Researcher: The target is the ribosomal silencing factor RsfS from Spirochaetes bacterium RBG_16_67_19, and the binder is a 64-residue minibinder.

Target sequence: MEDTARTDALAVARLLEEHRGEDVVVLDVGEAAGWTDYFVIATLASSVRRRGVLRAVGAYLEARDIPRLNPHRLQPEGEGWILLDCGRMVIHLMDPEARAFYELEKLWFRSQALYSSNSSRSSSSSSS

Starting binder: SLLEEMERVFRENMEEIVDMDPKEVKRLVEEKLGMEIDEREFRRNFFMLLMQLLPLIREVMRRR

In silico complex, binder last:
């Protein structure tokens, strides 16, 4: 019953982590929004990392036949924020200043985090 | 509130706004409202409106 949008959102989150994305979050917004299912959000500190991530995400989206639906010009240039509307998921790539400035917690208030990257893959987890 | 006034401008002018960058959007909004908007406040409202209005943006783009 699970559709591929959930799998794709989690895969993109992993790509973001592999490219040194920080504070990677997947939010399940389907009940609140109705027009998309997931937000995938990451903090990327440098333009080099953002460029590398965009390329990796783009390749993934093309391989999965997932188009970008939003206009290319209508997003903050030079502020380190990139928004990709991919239909069933919306991807936000933000530098630390943009992540803090836009107060993403207001969006989280109405949504529940499905996944967080803070250190869930760390070997320091307890065995019990 | 300013957010509500900006939302009205976005909804009424979305056909043009989808072809604009944020600086052009700010100029349009300031012109339509007849006031200058603080840069910090514009950025926050712009972000919130993009999130709120993505369905409308998507619809406008689809009709093209």
């Amino acid at each position: 019953m699970e559709d591929t949008a959930r799998t794709d959102a989690l895969a993109v989150a992993r790509l973001l982590e592999e490219h040194r994305g920080e504070d990677v979050v997947v939010l399940d917004v389907g009940e609140a929004a109705g027009w998309t299912d997931y937000f995938v959000i990451a903090t990327l500190a440098s333009s080099v990392r953002r460029r590398g991530v965009l390329r990796a995400v783009g390749a993934y989206l093309e391989a999965r036949d997932i188009p970008r639906l939003n206009p290319h010009r209508l997003q903050p240039e030079g502020e380190g924020w990139i928004l990709l509307d991919c239909g069933r998921m919306v991807i936000h790539l933000m530098d630390p200043e943009a992540r803090a400035f836009y107060e993403l917690e207001k969006l989280w208030f109405r949504s529940q985090a499905l996944y967080s990257s803070n250190s869930s893959r760390s070997s320091s987890s307890s065995s019990s | 509130s300013l957010l509500e006034e900006m939302e009205r401008v976005f909804r009424e002018n979305m056909e043009e706004i989808v072809d604009m960058d944020p600086k052009e959007v700010k100029r349009l909004v300031e012109e339509k409202l007849g006031m200058e908007i603080d840069e910090r406040e514009f950025r926050r409202n712009f972000f919130m409106l993009l999130m709120q209005l993505l369905p409308l943006i998507r619809e406008v783009m689809r009709r093209r």

What is the site like?

Modeller: The target presents a hydrophobic strand surface, including Phe39, Trp81, Leu83 and His92, with Asp85 alongside. Around it lie a loop carrying Trp35, another running from Leu69 to Pro76, and a helix bearing Phe101 and Tyr102. The binder meets it mainly through its third helix. All structures and binding effects here are computed, not measured, and may be mistaken.

Researcher: Binder Met61, in the third helix, rests on target Pro71. Does M61R weaken or strengthen binding?

Modeller: Neither; predicted binding is steady. Arg61 keeps the Pro71 contact and hydrogen-bonds to the target backbone at Leu69 and Asn70. Those bonds may only repay the cost of taking a charged group out of water. The starting design remains the running best.

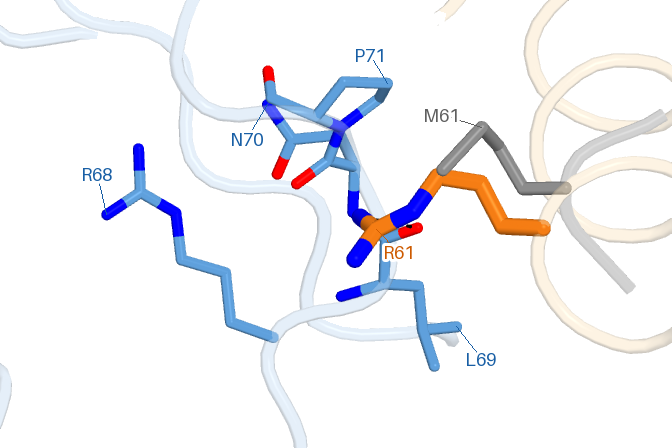
M61R beside target Leu69, Asn70 and Pro71, with the old side chain gray, the new one orange and target residues blue. Only one of the repeated predictions is pictured each time, with dashes for its possible hydrogen bonds; the description keeps to bonds found in a majority of the models.

Researcher: In the same helix, Pro55 sits against target Trp35. Binder Arg58 forms a salt bridge with target Asp85, hydrogen-bonds to the backbone of Trp35 and Gly87, and leans on Leu69. Might P55G+R58L be expected to bind more poorly?

Modeller: Yes, poorer binding is expected, and no reliable bound structure emerges. Leucine cannot make arginine's polar bonds, and glycine offers Trp35 little surface, so either could be responsible.

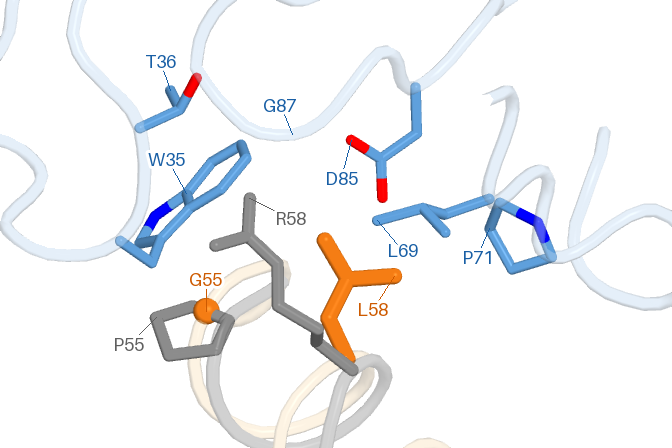
P55G+R58L near target Trp35, Asp85 and Gly87.

Researcher: Binder Ile17, in the first helix, touches target Leu74, while Ile57, in the third, touches Pro71 and Leu74. Does I17L+I57Y weaken or strengthen the association?

Modeller: It is predicted to weaken it, leaving the binder's placement uncertain. Tyrosine may be too bulky against this target loop, or leucine may fit it less well than isoleucine.

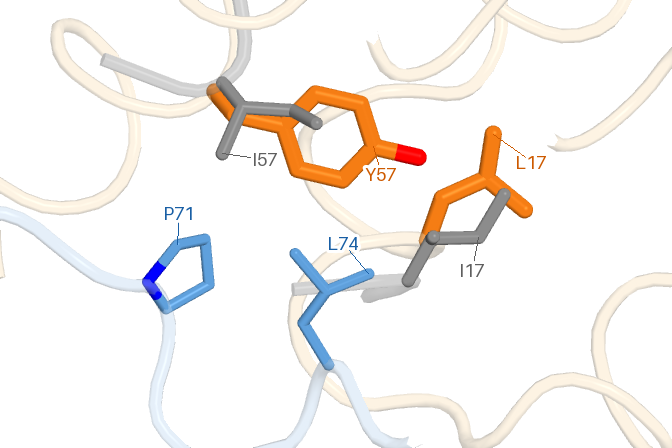
I17L+I57Y by target Pro71 and Leu74.

Researcher: Binder Val18 only grazes target Pro71 and Leu74, and Arg58 has its bridge to Asp85. Is V18M+R58L worth synthesizing for tighter binding?

Modeller: No, it is predicted to bind far worse, with no dependable complex. Losing arginine's bonds is a plausible cause. The drop exceeds that with P55G+R58L, so the longer Met18 may add a cost.

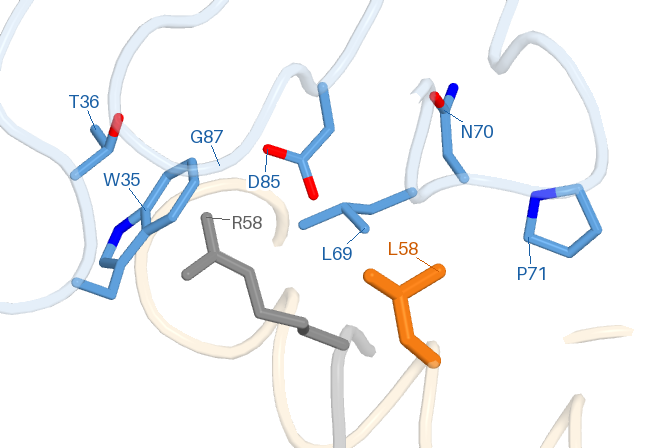
R58L, from V18M+R58L, near target Trp35, Asp85 and Gly87.

Researcher: Binder Leu54 lies on target Trp35, Leu83 and Val90, with Ile57 on the Pro71 loop and Arg58 at Asp85. Relative to the running best, is L54Q+I57L+R58K tighter or looser?

Modeller: Looser, by prediction, and its position is unresolved. Glutamine would put a polar amide on a greasy patch, though all three substitutions could contribute.

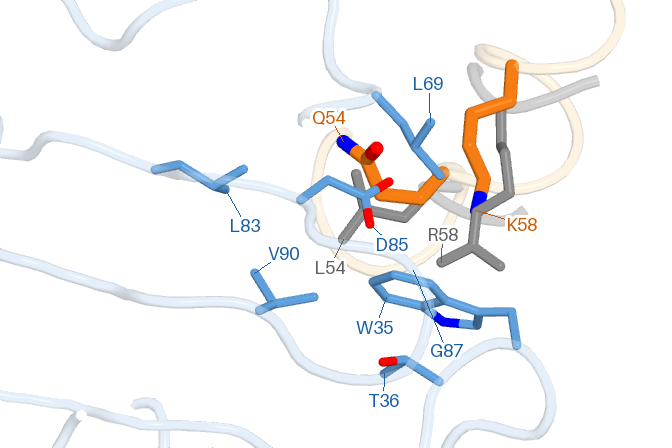
L54Q and R58K, from L54Q+I57L+R58K, near target Trp35, Leu83, Asp85 and Val90.

Researcher: Asp21, in the loop after the binder's first helix, forms a salt bridge with target Arg73. Rank D21E against the running best: which binds more strongly?

Modeller: Neither; they look equivalent in the predictions. Glu21 keeps the bridge and also lies along Arg73, while binder Ile57 loses touch with target Leu74. Either acid seems to serve, and Asp21 stays.

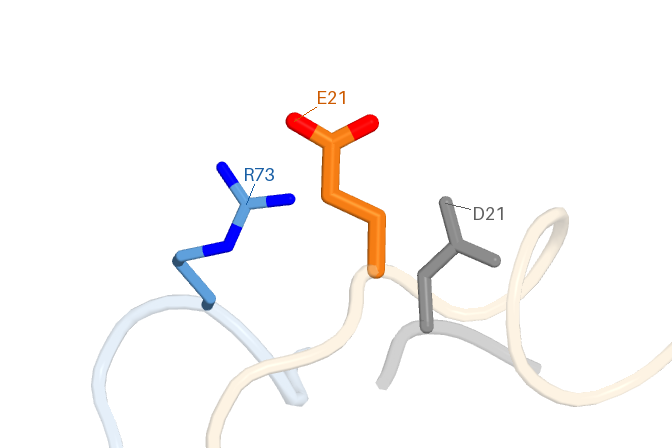
D21E next to target Arg73.

Researcher: Back to binder Arg58, with its bonds to target Asp85, Trp35 and Gly87. Does R58Y alone weaken or strengthen binding?

Modeller: It weakens predicted binding, and no convincing complex forms. This isolates position 58. Tyrosine has bulk and a hydroxyl but no positive charge, so it probably cannot satisfy the acid and the backbone together.

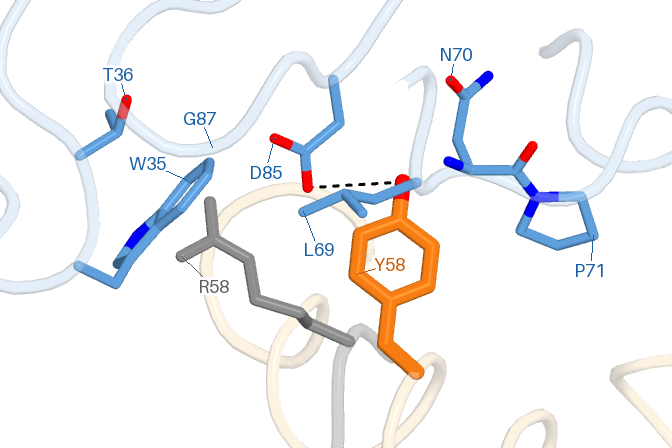
R58Y near target Trp35, Asp85 and Gly87.

Researcher: R58K keeps a positive charge where Arg58 meets that acid and backbone. Might it be expected to bind more poorly?

Modeller: Yes, poorer binding is expected, again without a trustworthy placement. Charge alone appears insufficient. Arginine's flat guanidinium group donates hydrogen bonds across a wider span than lysine's amine, which likely lets it reach the acid and backbone at once.

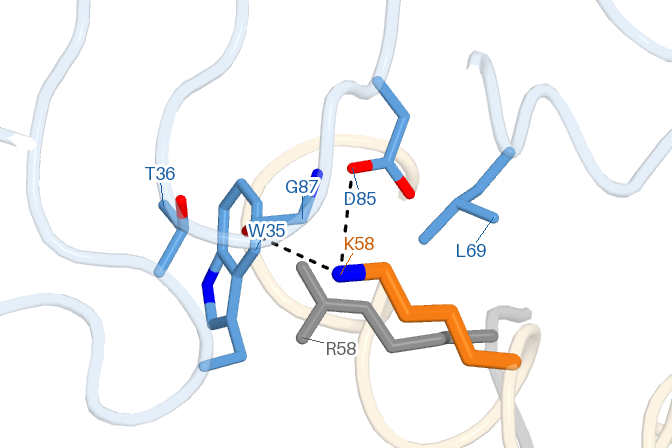
R58K near target Trp35, Asp85 and Gly87.

Researcher: Pro22, in the binder's second helix, skims target Arg73 and Gln75 to Glu77. In the third, Arg43 brushes target Glu79 and Tyr102, and Leu50 rests on Leu74. Does P22I+R43I+L50V weaken or strengthen the association?

Modeller: The prediction is a weaker association with no settled geometry. Valine may fall short of Leu74, and Ile43 removes a positive charge near Glu79. The individual effects cannot be separated.

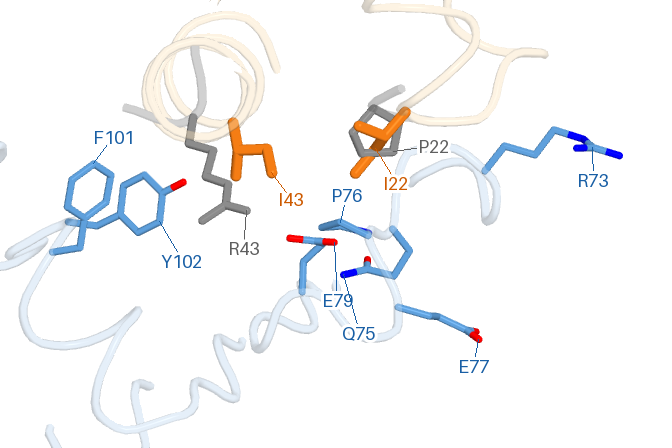
P22I and R43I, from P22I+R43I+L50V, near target Pro76, Glu77, Glu79 and Tyr102.

Researcher: I17Y+R43F puts rings where binder Ile17 meets target Leu74 and Arg43 lies near Glu79 and Tyr102. Is it worth synthesizing for tighter binding?

Modeller: No, it is expected to bind worse, and the model cannot place it reliably. Tyr17 might crowd Leu74, and Phe43 offers nothing to an acid. Neither position has been changed alone, so both explanations are tentative.

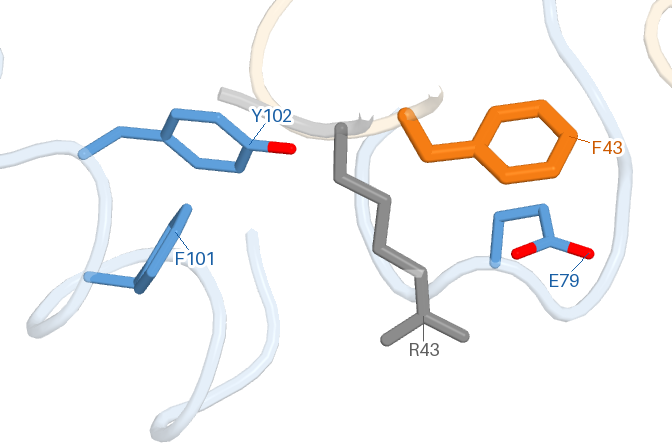
R43F, from I17Y+R43F, near target Glu79, Phe101 and Tyr102.

Researcher: Binder Pro22 hardly contacts the target. In the third helix, Arg44 lies on target Phe101, and Phe47 on Trp81 and Tyr102. Is P22E+R44F+F47M tighter or looser than the running best?

Modeller: Tighter, as modelled, and it becomes the running best. Glu22 meets target Pro76 and Glu77 and hydrogen-bonds to the Glu77 backbone. That brings like charges close, perhaps offset by a new salt bridge from binder Lys23 to Glu77. Phe44 covers target Phe101 and Tyr102, and Met47 adds Pro76 to its predecessor's contacts. The flexible methionine may fit more easily, but the gain belongs to the set.

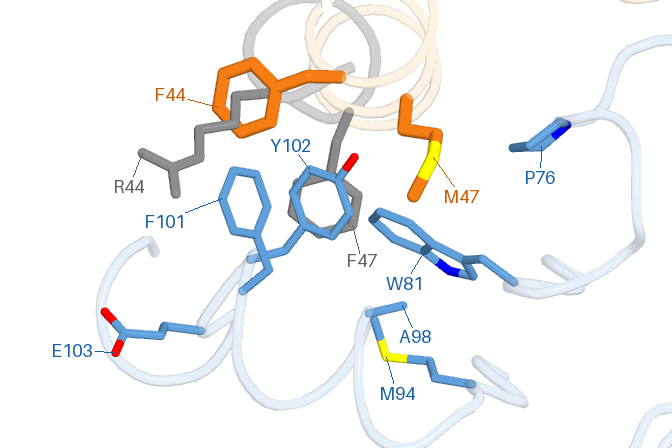
R44F and F47M, from P22E+R44F+F47M, against target Pro76, Trp81, Phe101 and Tyr102.

Researcher: Binder Val18 sits at the fringe of target Pro71 and Leu74, and Pro55 against Trp35. Rank V18N+P55A against the running best.

Modeller: The running best is predicted to bind far more strongly; the variant has no credible docked position. Asparagine brings polarity to a nonpolar spot, and alanine may lose proline's fit against the tryptophan, or its shaping of the helix.

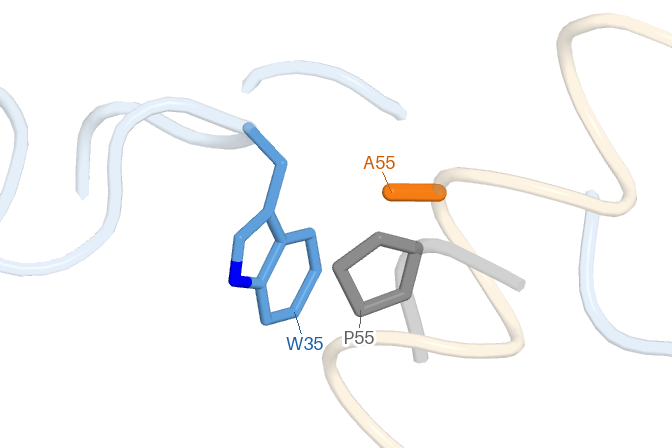
P55A, from V18N+P55A, beside target Trp35.

Researcher: Binder Lys23 now pairs with target Glu77, Phe44 covers Phe101 and Tyr102, and Arg58 still holds Asp85. Does K23R+F44H+R58K weaken or strengthen binding?

Modeller: It greatly weakens predicted binding, and the arrangement becomes uncertain. R58K was unfavorable alone, making it the likeliest contributor, although the other substitutions may deepen the loss.

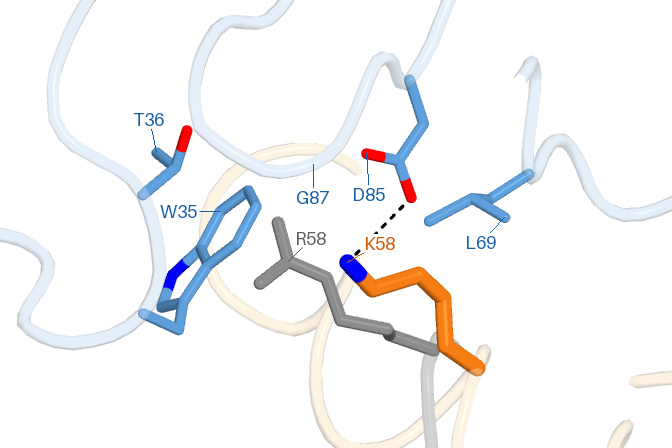
R58K, from K23R+F44H+R58K, near target Trp35, Asp85 and Gly87.

Researcher: The backbone of binder Asp19 hydrogen-bonds to target Arg73, and Leu50 touches Leu74. Binder Met51 reaches target Phe39, Trp81, Leu83, His92 and Trp108. Might D19T+L50F+M51R be expected to bind more poorly?

Modeller: Yes, poorer binding is expected, and the binder sits differently. Thr19 has no lasting contact, Arg51 keeps only Trp81, and Phe50 moves onto target Trp35, Phe39, Trp81, Leu104 and Leu107. Perhaps the hydrophobic surface rejects the charged arginine and takes the phenylalanine instead.

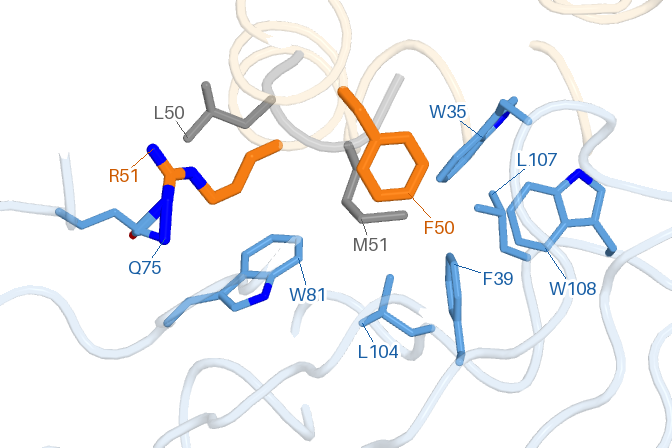
L50F and M51R, from D19T+L50F+M51R, among target Trp35, Phe39, Trp81 and Leu104.

Researcher: M51L changes only that methionine, spread over the target's strand surface and Trp108. Does it weaken or strengthen the association?

Modeller: It strengthens the predicted association and becomes the running best. Leu51 touches just target Leu83 and His92, so contacts don't explain the gain. Leucine stays hydrophobic with less flexibility to lose on binding, which may help.

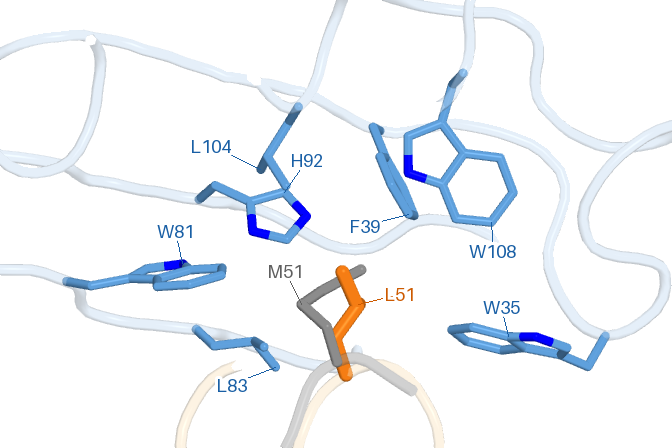
M51L facing target Phe39, Trp81, Leu83 and His92.

Researcher: Binder Asp19 bonds through its backbone to target Arg73, Phe44 lies on Phe101 and Tyr102, and Leu50 on Leu74. Is D19Y+F44L+L50P worth synthesizing for tighter binding?

Modeller: No, its predicted binding is far worse. Tyr19 keeps the backbone bond, and Leu44 touches Phe101 while its backbone bonds to Tyr102. Pro50, however, leaves Leu74 and only grazes target Leu83, and binder Lys23 stops packing against Glu77. Proline lacks the amide hydrogen a helix normally uses, so it is my main suspect.

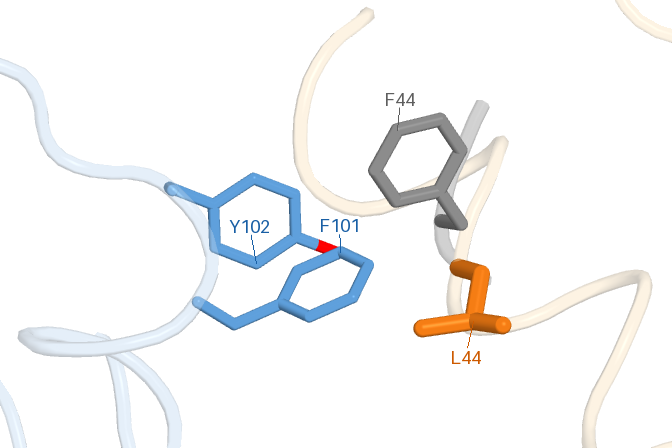
F44L, from D19Y+F44L+L50P, beside target Phe101 and Tyr102.

Researcher: With binder Phe44 on target Phe101 and Tyr102, and Met47 on Pro76, Trp81 and Tyr102, is F44R+M47G tighter or looser than the running best?

Modeller: Much tighter in the prediction, making it the new running best. The restored Arg44 lies on Phe101, and its backbone bonds to Tyr102. Gly47 makes only glancing contact with target Pro76, Trp81 and Leu83. Binder Asp21 now packs against target Arg73, while Glu22 bonds to the Gly78 backbone and Arg43 touches Gly78. Binder Glu22 and Lys23 lose their packing on Glu77, as does Ile57 on Leu74. Removing bulk at 47 may let the helix settle closer, though neither substitution is tested alone.

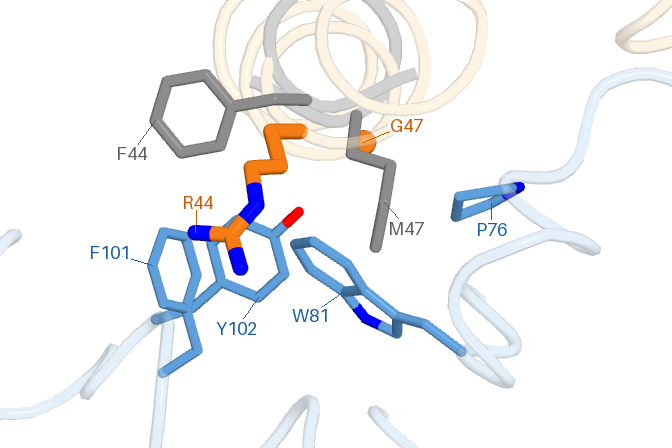
F44R+M47G by target Pro76, Trp81, Phe101 and Tyr102.

Researcher: Binder Leu51 now contacts target Phe39, Trp81 and His92, and Arg58 keeps its bonds to Asp85, Trp35 and Gly87. Rank L51E+R58F against the running best.

Modeller: The running best is predicted to be far stronger, and the variant finds no reliable fit. It puts a charge on the hydrophobic surface and an uncharged ring beside the acid, both probably mismatches.

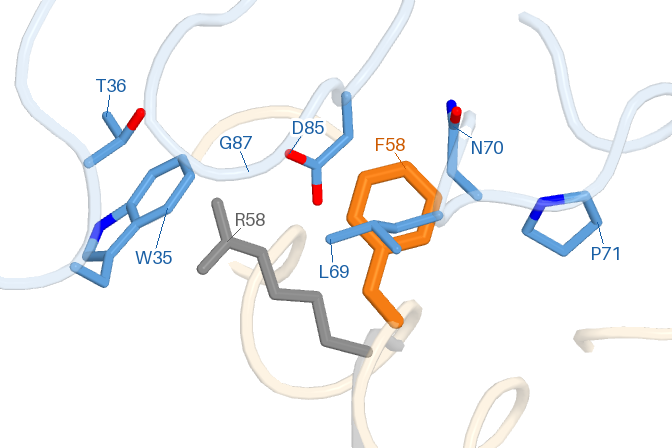
R58F, from L51E+R58F laid onto the earlier design's pose, near target Trp35, Asp85 and Gly87.

Researcher: Neither Met35, in a binder loop, nor Leu49, in its third helix, makes sustained contact with the target. Does M35R+L49I weaken or strengthen binding?

Modeller: It strengthens predicted binding and becomes the running best. Neither new residue engages the target, so contacts offer no explanation. An effect on the binder's own fold or overall charge is possible.

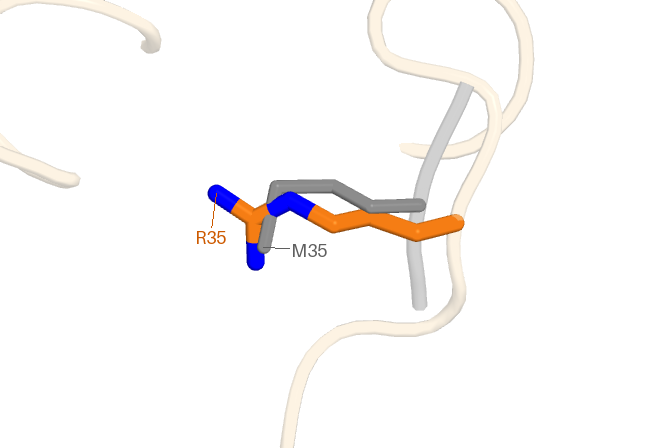
M35R, from M35R+L49I, with no target residue close enough to be drawn.

Researcher: Which design is the best overall?

Modeller: That last one. It carries P22E+M35R+F47G+L49I+M51L relative to the start, has a confidently modelled interface, and is predicted to bind far better.

Final binder: SLLEEMERVFRENMEEIVDMDEKEVKRLVEEKLGREIDEREFRRNFGMILLQLLPLIREVMRRR

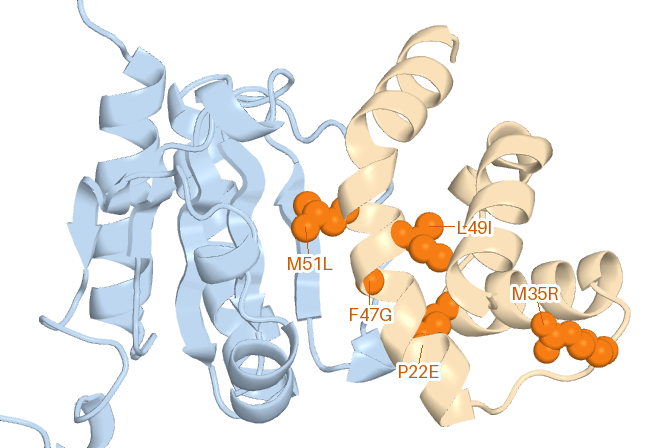
The final complex, with the target pale blue, the binder pale orange and side chains that differ from the start as orange spheres.

Researcher: What does this target want from a binder?

Modeller: The predictions most clearly favor arginine at binder position 58, joining target Asp85 to the backbone of Trp35 and Gly87. Even lysine falls short. They also favor hydrophobic coverage: Leu51 on target Phe39, His92 and Trp108, Leu54 and Pro55 around Trp35, and Ile17, Val18, Phe46, Leu50 and Ile57 along the loop from Pro71 to Pro76. Of those binder positions, only 51 is tested alone.

At the rim, the favored design has binder acids 21 and 24 at target Arg73, Glu22 bonding to the backbone of Glu77 and Gly78, Arg43 pairing with Glu79, and Arg44 on Phe101. Glycine at binder position 47 accompanies the large predicted gain and may leave room for Met48, which ends up against target Trp81, Tyr102 and Leu107.

The predictions argue against replacing Arg58 and, less directly, against charge at 51, polar residues at 18 or 54, proline at 50, and large rings at 17 or 57. They favor side chains that suit their patch of the target, and extra contacts alone need not improve predicted binding.